An antibody Fv against a helix-turn-helix protein, swap by swap

One arginine of the target, a helix-turn-helix domain-containing protein, stood just past a two-glycine turn between strands, where two heavy-chain loops of the starting antibody met it. All structures and binding effects described here came from computation, and none was measured in a laboratory.

Target: MASQHTTPRRKRRPDERPAPMRDAISYTLPDASRLSGLSVATLRRRAADGALRLFRCGGRTLADGASLRRMLGAE

Starting Fv: VH: QVQLQQSGAELAKPGASVNLSCKASGYTFTDFEMHWVKQRPGQGLEWIGYIDPYDGYASYNQQFKDKATLTADKSSSTAYMQLSRLTYEDSSVYYCARLYSYRSSSPDYNAVWGTGTTVTVSS VL: DVLMTQIPLSLPVSLGDQASISCRSSQNLFNPYYGSALEWYLQKPGQSPKLLIYKASNLVSGVPDRFSGSGSGTDFTLKISRVEAEDLGVYYCFQGLQLPATFGSGTKLEIK

Here is the predicted structure of the unmutated complex.
Amino acid sequence: MASQHTTPRRKRRPDERPAPMRDAISYTLPDASRLSGLSVATLRRRAADGALRLFRCGGRTLADGASLRRMLGAE
Amino acid sequence: QVQLQQSGAELAKPGASVNLSCKASGYTFTDFEMHWVKQRPGQGLEWIGYIDPYDGYASYNQQFKDKATLTADKSSSTAYMQLSRLTYEDSSVYYCARLYSYRSSSPDYNAVWGTGTTVTVSS
Amino acid sequence: DVLMTQIPLSLPVSLGDQASISCRSSQNLFNPYYGSALEWYLQKPGQSPKLLIYKASNLVSGVPDRFSGSGSGTDFTLKISRVEAEDLGVYYCFQGLQLPATFGSGTKLEIK
Repeated sequence: MASQHTTPRRKRRPDERPAPMRDAISYTLPDASRLSGLSVATLRRRAADGALRLFRCGGRTLADGASLRRMLGAE
Repeated sequence: QVQLQQSGAELAKPGASVNLSCKASGYTFTDFEMHWVKQRPGQGLEWIGYIDPYDGYASYNQQFKDKATLTADKSSSTAYMQLSRLTYEDSSVYYCARLYSYRSSSPDYNAVWGTGTTVTVSS
Repeated sequence: DVLMTQIPLSLPVSLGDQASISCRSSQNLFNPYYGSALEWYLQKPGQSPKLLIYKASNLVSGVPDRFSGSGSGTDFTLKISRVEAEDLGVYYCFQGLQLPATFGSGTKLEIK
């Protein structure tokens, strides 16, 4: 039997900086990079190609969640 | 507390360059764009551009793209703006700002502005 | 570019007056993710701008409730129900939805 070693993590509060939620409406570029495994530079290139939708939210650039999932083949 | 500490006043001659700095504290520097704004004496606010300190990507207002160069140093949590080929029209107060983020659930999503750096271009 | 037009440019008041400032954008500021992408700033003499209102109508924590924002699309209004001395300065509307980000020309609220 393979031994599974996981260090129990304390339950994180909903408002703390957890791993990005896979079903979010939008992502920051760092979180989109983290979720997708693609660099932020690659994400900006995919936006320039039209494969990923980016939009502005005040002083931030965000990736559309559905667009990111679609680009990755998850929808 | 979130603070943006800007460098001191600059006095320069026409044709010179100056470097302005904006040191961030109280939040994760690489999580937010850093924006720069110009204000001429007695005049309104003009947006210059922003830098994303996460990857160094910068975007500029077209009227400033040959004037301003934005950089960031992650290790010191400091954003920089170089103003080149100075003219009398560049005499202004220059602000750095972390603008409001509509998506953030962080307690730091309010806007924060630096105190401004006065640049005076004079013969 | 999104042009932000403010009216009036100067608004002389007596303390206790109601004040109303208009901002019109040349393009619709609606964002489907979070609504109206319109902010109001106050710059007091000798100070940096401070955000008062975001998403057209939401007060920043600590801003007195005598301030209110309204409007949508291209037409926005900031109101002060009873002007106090600490409210004097220059008010700017702002949009960061489309680059270049743009400010209105400003409205100077000053004593008659």

That arginine was R60. The site also took in R56 and C57 before the turn, T61 and L62 after it, a loop around S26, and the helical residues P30, D31, V40 and R44. Target residues carry no prefix, while H: and L: mark the antibody's heavy and light chains, each numbered sequentially. Every mutant was made from and compared with the template, the best design so far, and its swaps were kept only if it became the new template.

The mutant H:F32Y/L:A37L was predicted to stabilize the complex and became the template. In CDR-L1, the alanine had made no lasting contact, whereas the longer leucine reached C57, a good nonpolar partner. Nearby, L:Y34 gained contacts with S26, F55 and L62, though L:N31 lost its hydrogen bond to the R56 backbone. In CDR-H1, the tyrosine touched R60 more lightly than the phenylalanine had, so the light chain seemed the likelier source of the gain.

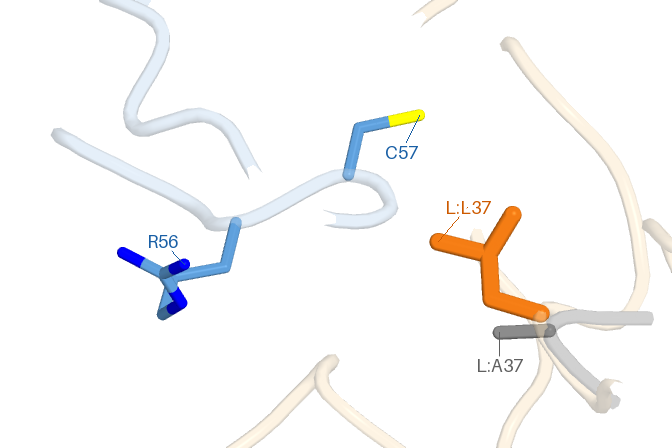
L:A37L beside R56 and C57, with the old side chain in gray, the new one in orange and target residues in blue. Only one of the repeated predictions is pictured each time, with dashes for its possible hydrogen bonds; the description keeps to bonds found in a majority of the models.

Next came H:D31S/H:S104T/L:A101L, which was predicted to stabilize the complex greatly and took over as template. H:S31 gave up the aspartate's salt bridge to R17 and its backbone hydrogen bond to R60. However, H:T104 in CDR-H3 now met L62 and L:L101 in CDR-L3 lay against R56, both from previously idle positions. H:H35 also reached G59, and H:Y50 hydrogen-bonded to T61. A closer fit around the strands may have outweighed the losses, though no swap could be credited alone.

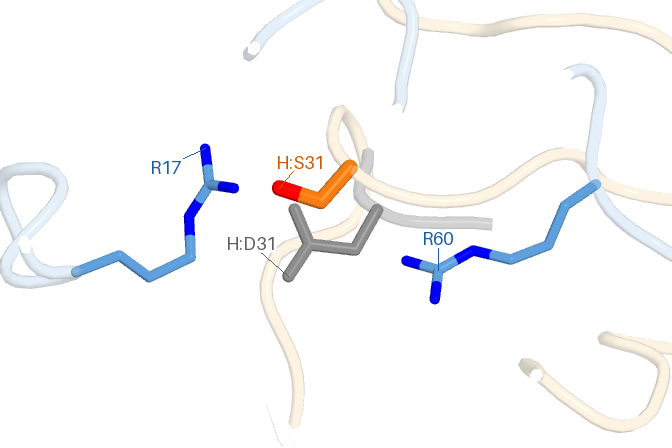
H:D31S with R17 and R60.

H:Y57I/H:T104I was predicted to destabilize the complex severely, leaving no reliable binding arrangement. In the template, the ring of H:Y57 in CDR-H2 had rested against R44, and H:T104 against L62. Isoleucine lacks the flat aromatic face that suits an arginine, and is bulkier and less polar than threonine. Either difference could have mattered.

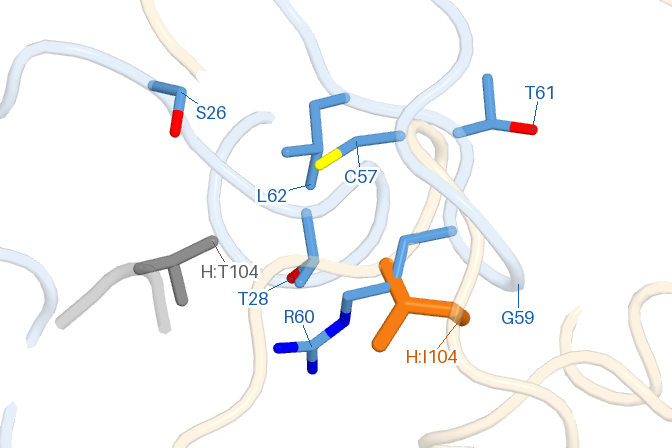
H:T104I laid onto the template's pose, near S26, T28, R60 and L62.

For H:S105G/L:L101M, the prediction was a less stable complex. The glycine dropped a faint CDR-H3 contact with target D31, while methionine met R56 as leucine had. H:Y100 gained a backbone hydrogen bond to G59, but H:H35 and H:L99 left that glycine and H:Y50 lost T61. Two more flexible residues may have loosened the fit around the turn.

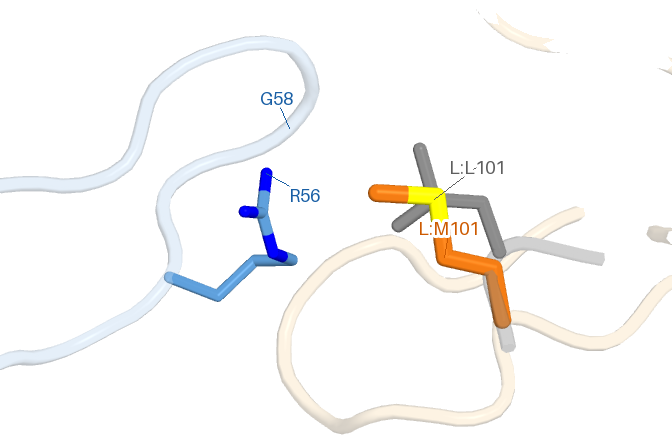
L:L101M with R56 and G58.

H:E33D/H:Y50E was predicted to destabilize the complex sharply, and its placement became uncertain. H:E33 in CDR-H1 had formed a salt bridge with R56, leaned on R60 and hydrogen-bonded to both the side chain and backbone of T61. H:Y50 in CDR-H2 had hydrogen-bonded to R56 and T61. Aspartate kept the charge with less reach, and glutamate put a second acid close by, so negative charge alone appeared insufficient here.

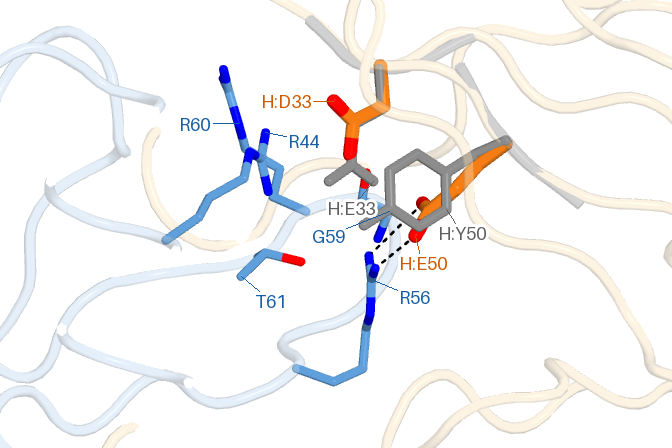
H:E33D/H:Y50E with R44, R56, R60 and T61.

The CDR-H3 pair H:S101D/H:R103Y was predicted to stabilize the complex, making it the new template. The aspartate kept the serine's contact with R60 and added a salt bridge. H:R103 had by then no persistent partner, whereas the tyrosine spread across Y27, T28 and L62 and hydrogen-bonded to target D31. Both swaps made chemical sense, one matching a charge and the other covering surface with a ring, but their shares were not separated.

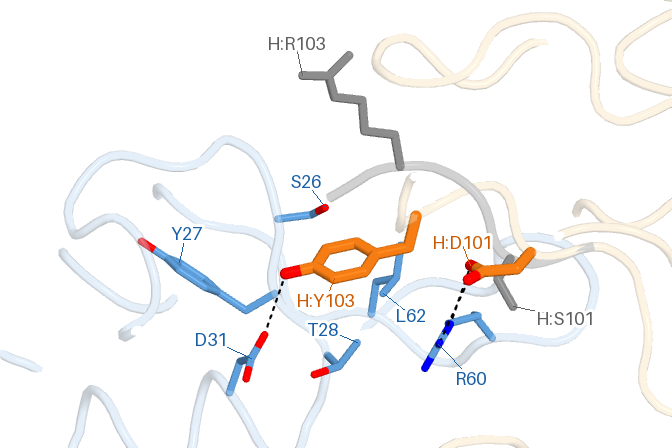
H:S101D/H:R103Y with Y27, T28, D31, R60 and L62.

H:Y109S/L:P32E left predicted stability essentially unchanged, so the template stayed. Heavy position 109 was clear of the target with either residue. In CDR-L1, the glutamate formed a salt bridge to R53 that proline could not, but also sat near the like-charged D64. Attraction and repulsion may have cancelled.

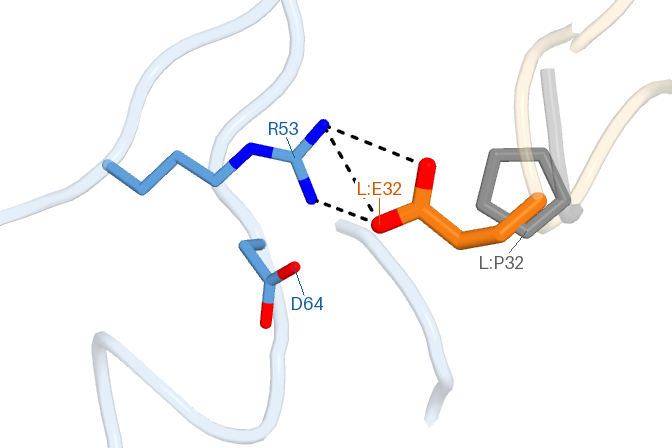
L:P32E with R53 and D64.

H:S105D/L:F30L/L:N58E was predicted neither to stabilize nor to destabilize the complex appreciably. None of these positions, in CDR-H3, CDR-L1 and CDR-L2 respectively, held onto the target before or after. H:Y103 lost its hydrogen bond to D31 without evident cost, suggesting that this bond was dispensable.

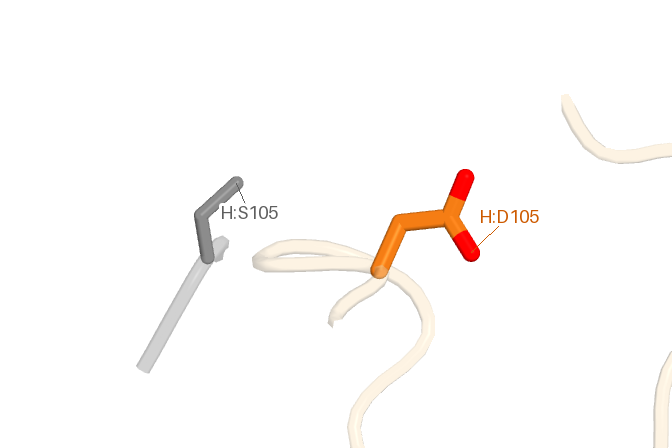
H:S105D, with the template laid onto the mutant's pose and no target residue close enough to draw.

With H:D101R/L:L99R, the predicted destabilization was large, and no trustworthy complex emerged. H:D101 had paired with R60, and L:L99 in CDR-L3 had lain along R56. Each swap put a positive charge where a target arginine had been, making repulsion a plausible cause.

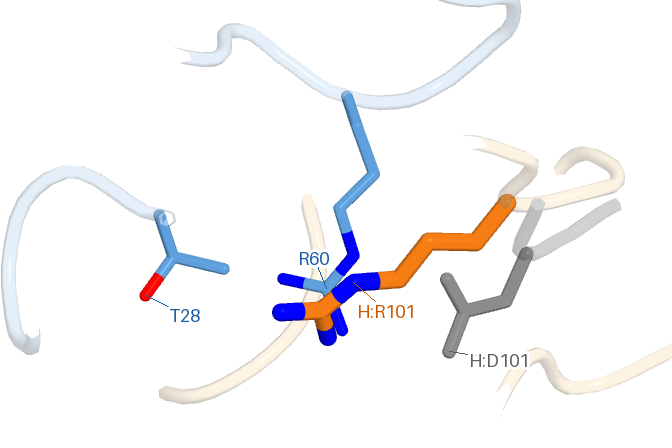
H:D101R laid onto the template's pose, near T28 and R60.

H:S31G/H:Y32W made little difference to predicted stability. In this template, H:S31 had regained the backbone hydrogen bond to R60, and glycine kept it, since such a bond needs no side chain. Tryptophan lay against R60 as tyrosine had, with no apparent benefit from its larger ring.

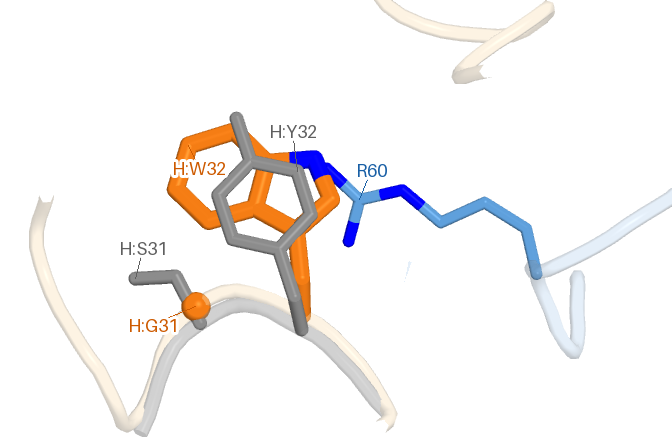
H:S31G/H:Y32W beside R60.

H:Y100R/H:S105D was neutral for the predicted complex. Both tyrosine and arginine at heavy position 100 merely grazed G59, and position 105 remained out of contact. These CDR-H3 sites apparently tolerated charge because they scarcely engaged the target.

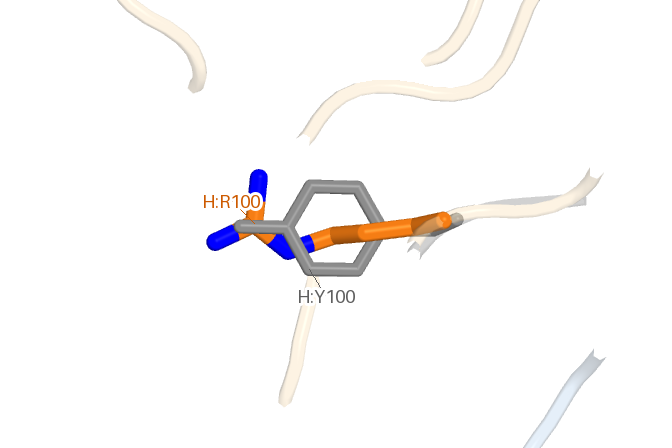
H:Y100R, with no target residue near enough to draw.

H:E33S/H:Y57R was predicted to destabilize the complex heavily, and the Fv could not be placed with confidence. Serine had neither the charge nor the length behind the hold of H:E33 on R56, R60 and T61. Arginine at heavy position 57 replaced the ring beside R44 with a like charge. Either could have accounted for the result.

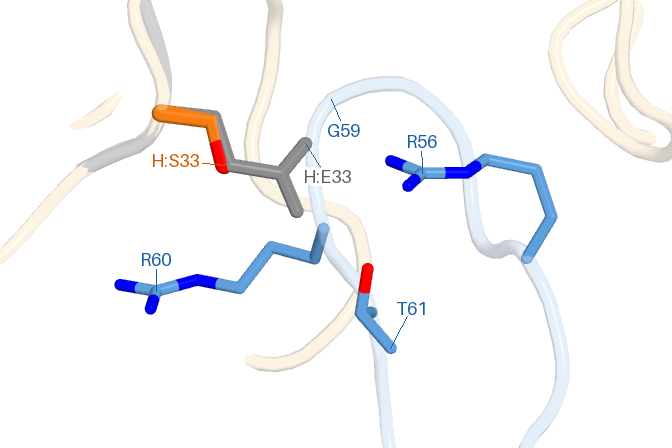
H:E33S laid onto the template's pose, with R56, G59, R60 and T61.

A large predicted destabilization followed H:Y27N/L:Y34R, whose binding mode was left unresolved. H:Y27 had no regular target contact, though it may have supported CDR-H1. L:Y34 had hydrogen-bonded to S26 and nestled among F55, C57 and L62. Putting a charge on that largely nonpolar patch was the more obvious suspect.

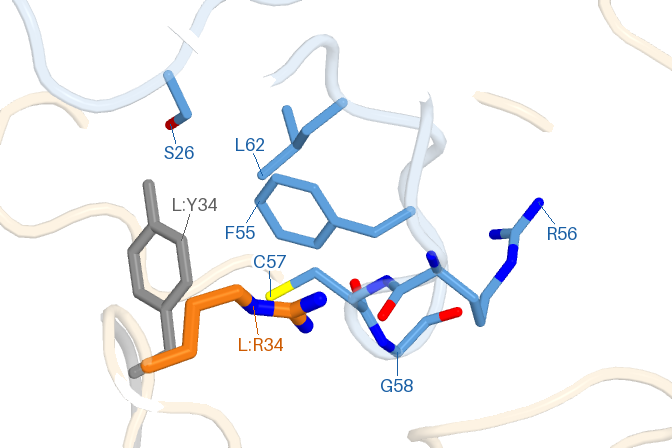
L:Y34R laid onto the template's pose, among S26, F55, C57 and L62.

H:Y32F/L:L37I/L:L101I kept predicted stability about level. Phenylalanine still met R60, and L:I37 still met C57. L:I101 left R56 and only brushed G58, while H:H35 lost G59 and H:Y50 lost T61. New heavy-chain contacts with G58, G59 and R60 may have compensated, so none of the lost contacts looked essential in itself.

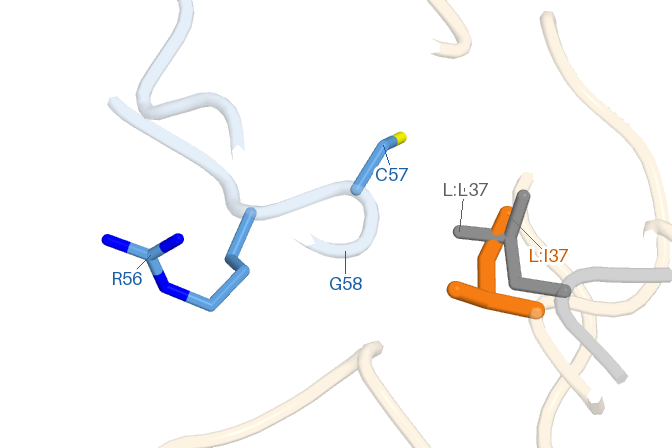
L:L37I with R56, C57 and G58.

In CDR-H2, H:Y50W/H:Y54V was predicted to destabilize the complex. Tryptophan, lacking the tyrosine hydroxyl, traded hydrogen bonds to R56 and T61 for glancing contacts with those residues and R44. Valine still reached V40 but no longer covered P30. Both polar and nonpolar contact had thinned, which probably explained the decline.

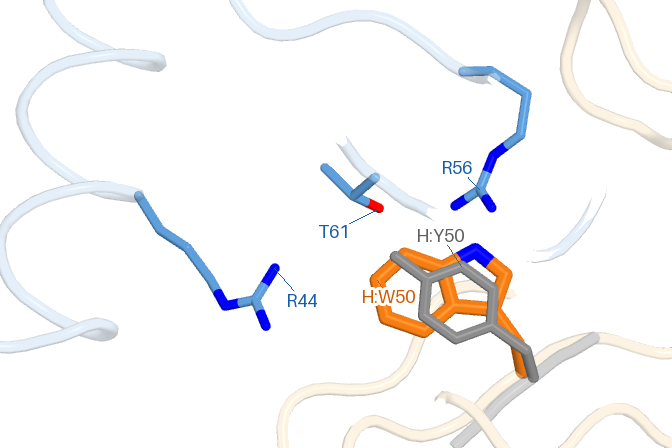
H:Y50W with R44, R56 and T61.

H:E33H/H:L99Q was predicted to destabilize the complex markedly and yielded no dependable structure of it. Histidine could not supply the glutamate's negative charge toward R56, and glutamine put a polar group where H:L99 of CDR-H3 had rested on G59. Every replacement of H:E33 had fared this way, though always alongside another swap.

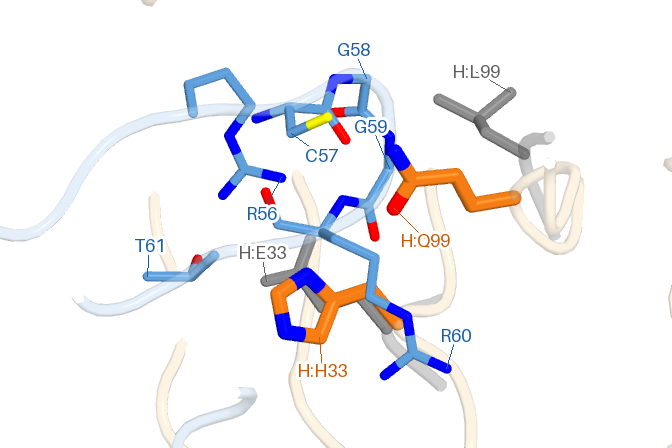
H:E33H/H:L99Q laid onto the template's pose, with R56, G59, R60 and T61.

The prediction for H:Y57V/L:L101F was strong destabilization. Valine lost the tyrosine's contact with R44, and phenylalanine lay on G58 instead of R56. The Fv shifted on the target, parting H:H35 from G59 and H:Y50 from T61. The missing ring at R44, extra bulk at the turn, or both may have displaced it.

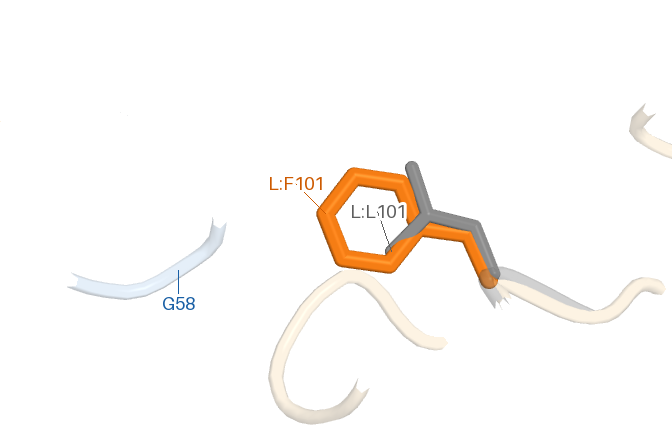
L:L101F near G58, with the template laid onto the mutant's pose.

H:L99S/L:Y34G/L:L97N was predicted to destabilize the complex substantially. Serine only skimmed G59, and glycine reduced the many contacts of L:Y34 to a trace at C57. Light position 97 stayed marginal to R56. Although L:N31 regained its bond to the R56 backbone, H:Y32 and H:E33 lost contact with R60, and H:E33 with the T61 backbone. Removing bulk around the turn seemed to have unsettled neighbouring contacts too.

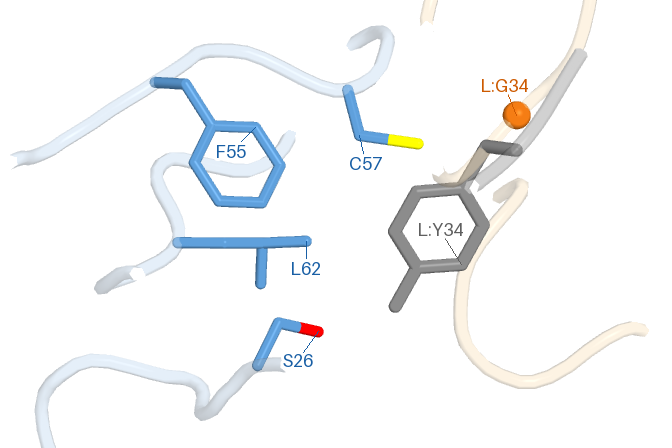
L:Y34G with S26, F55, C57 and L62.

The best design overall was therefore the template carrying H:D31S/H:F32Y/H:S101D/H:R103Y/H:S104T/L:A37L/L:A101L. It was predicted to form a far more stable complex than the starting Fv, with a confidently modelled interface.

Final Fv: VH: QVQLQQSGAELAKPGASVNLSCKASGYTFTSYEMHWVKQRPGQGLEWIGYIDPYDGYASYNQQFKDKATLTADKSSSTAYMQLSRLTYEDSSVYYCARLYDYYTSSPDYNAVWGTGTTVTVSS VL: DVLMTQIPLSLPVSLGDQASISCRSSQNLFNPYYGSLLEWYLQKPGQSPKLLIYKASNLVSGVPDRFSGSGSGTDFTLKISRVEAEDLGVYYCFQGLQLPLTFGSGTKLEIK

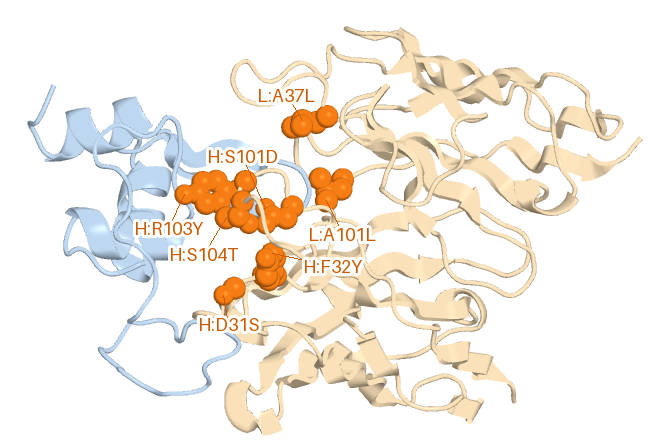
The whole final complex, with the target in pale blue, the Fv in pale orange and side chains that differ from the start as orange spheres.

Taken together, the predictions favored meeting the target's arginines with well-placed acids and rings or aliphatic side chains. R56 and T61 were served by glutamate at H:33 and tyrosine at H:50, with leucines at L:99 and L:101 alongside R56. R60 suited aspartate at H:101 and an aromatic residue at H:32. R44 was held by H:D52, H:D55 and the ring of H:Y57, although those two acids were never varied.

Elsewhere, the favored designs covered the target with tyrosines: L:Y34 over F55, C57 and L62, H:Y103 over Y27, T28 and L62, H:Y54 over P30 and V40, and the untested L:Y33 by I25, F55 and D64. Leucine at H:99 and leucine or isoleucine at L:37 fitted against G59 and C57. The predictions argued against replacing H:E33, removing the rings at H:57 or L:34, and facing target arginines with more arginine, while swaps at the fringe offered little. Because swaps always came in groups, each single-position preference remained an inference.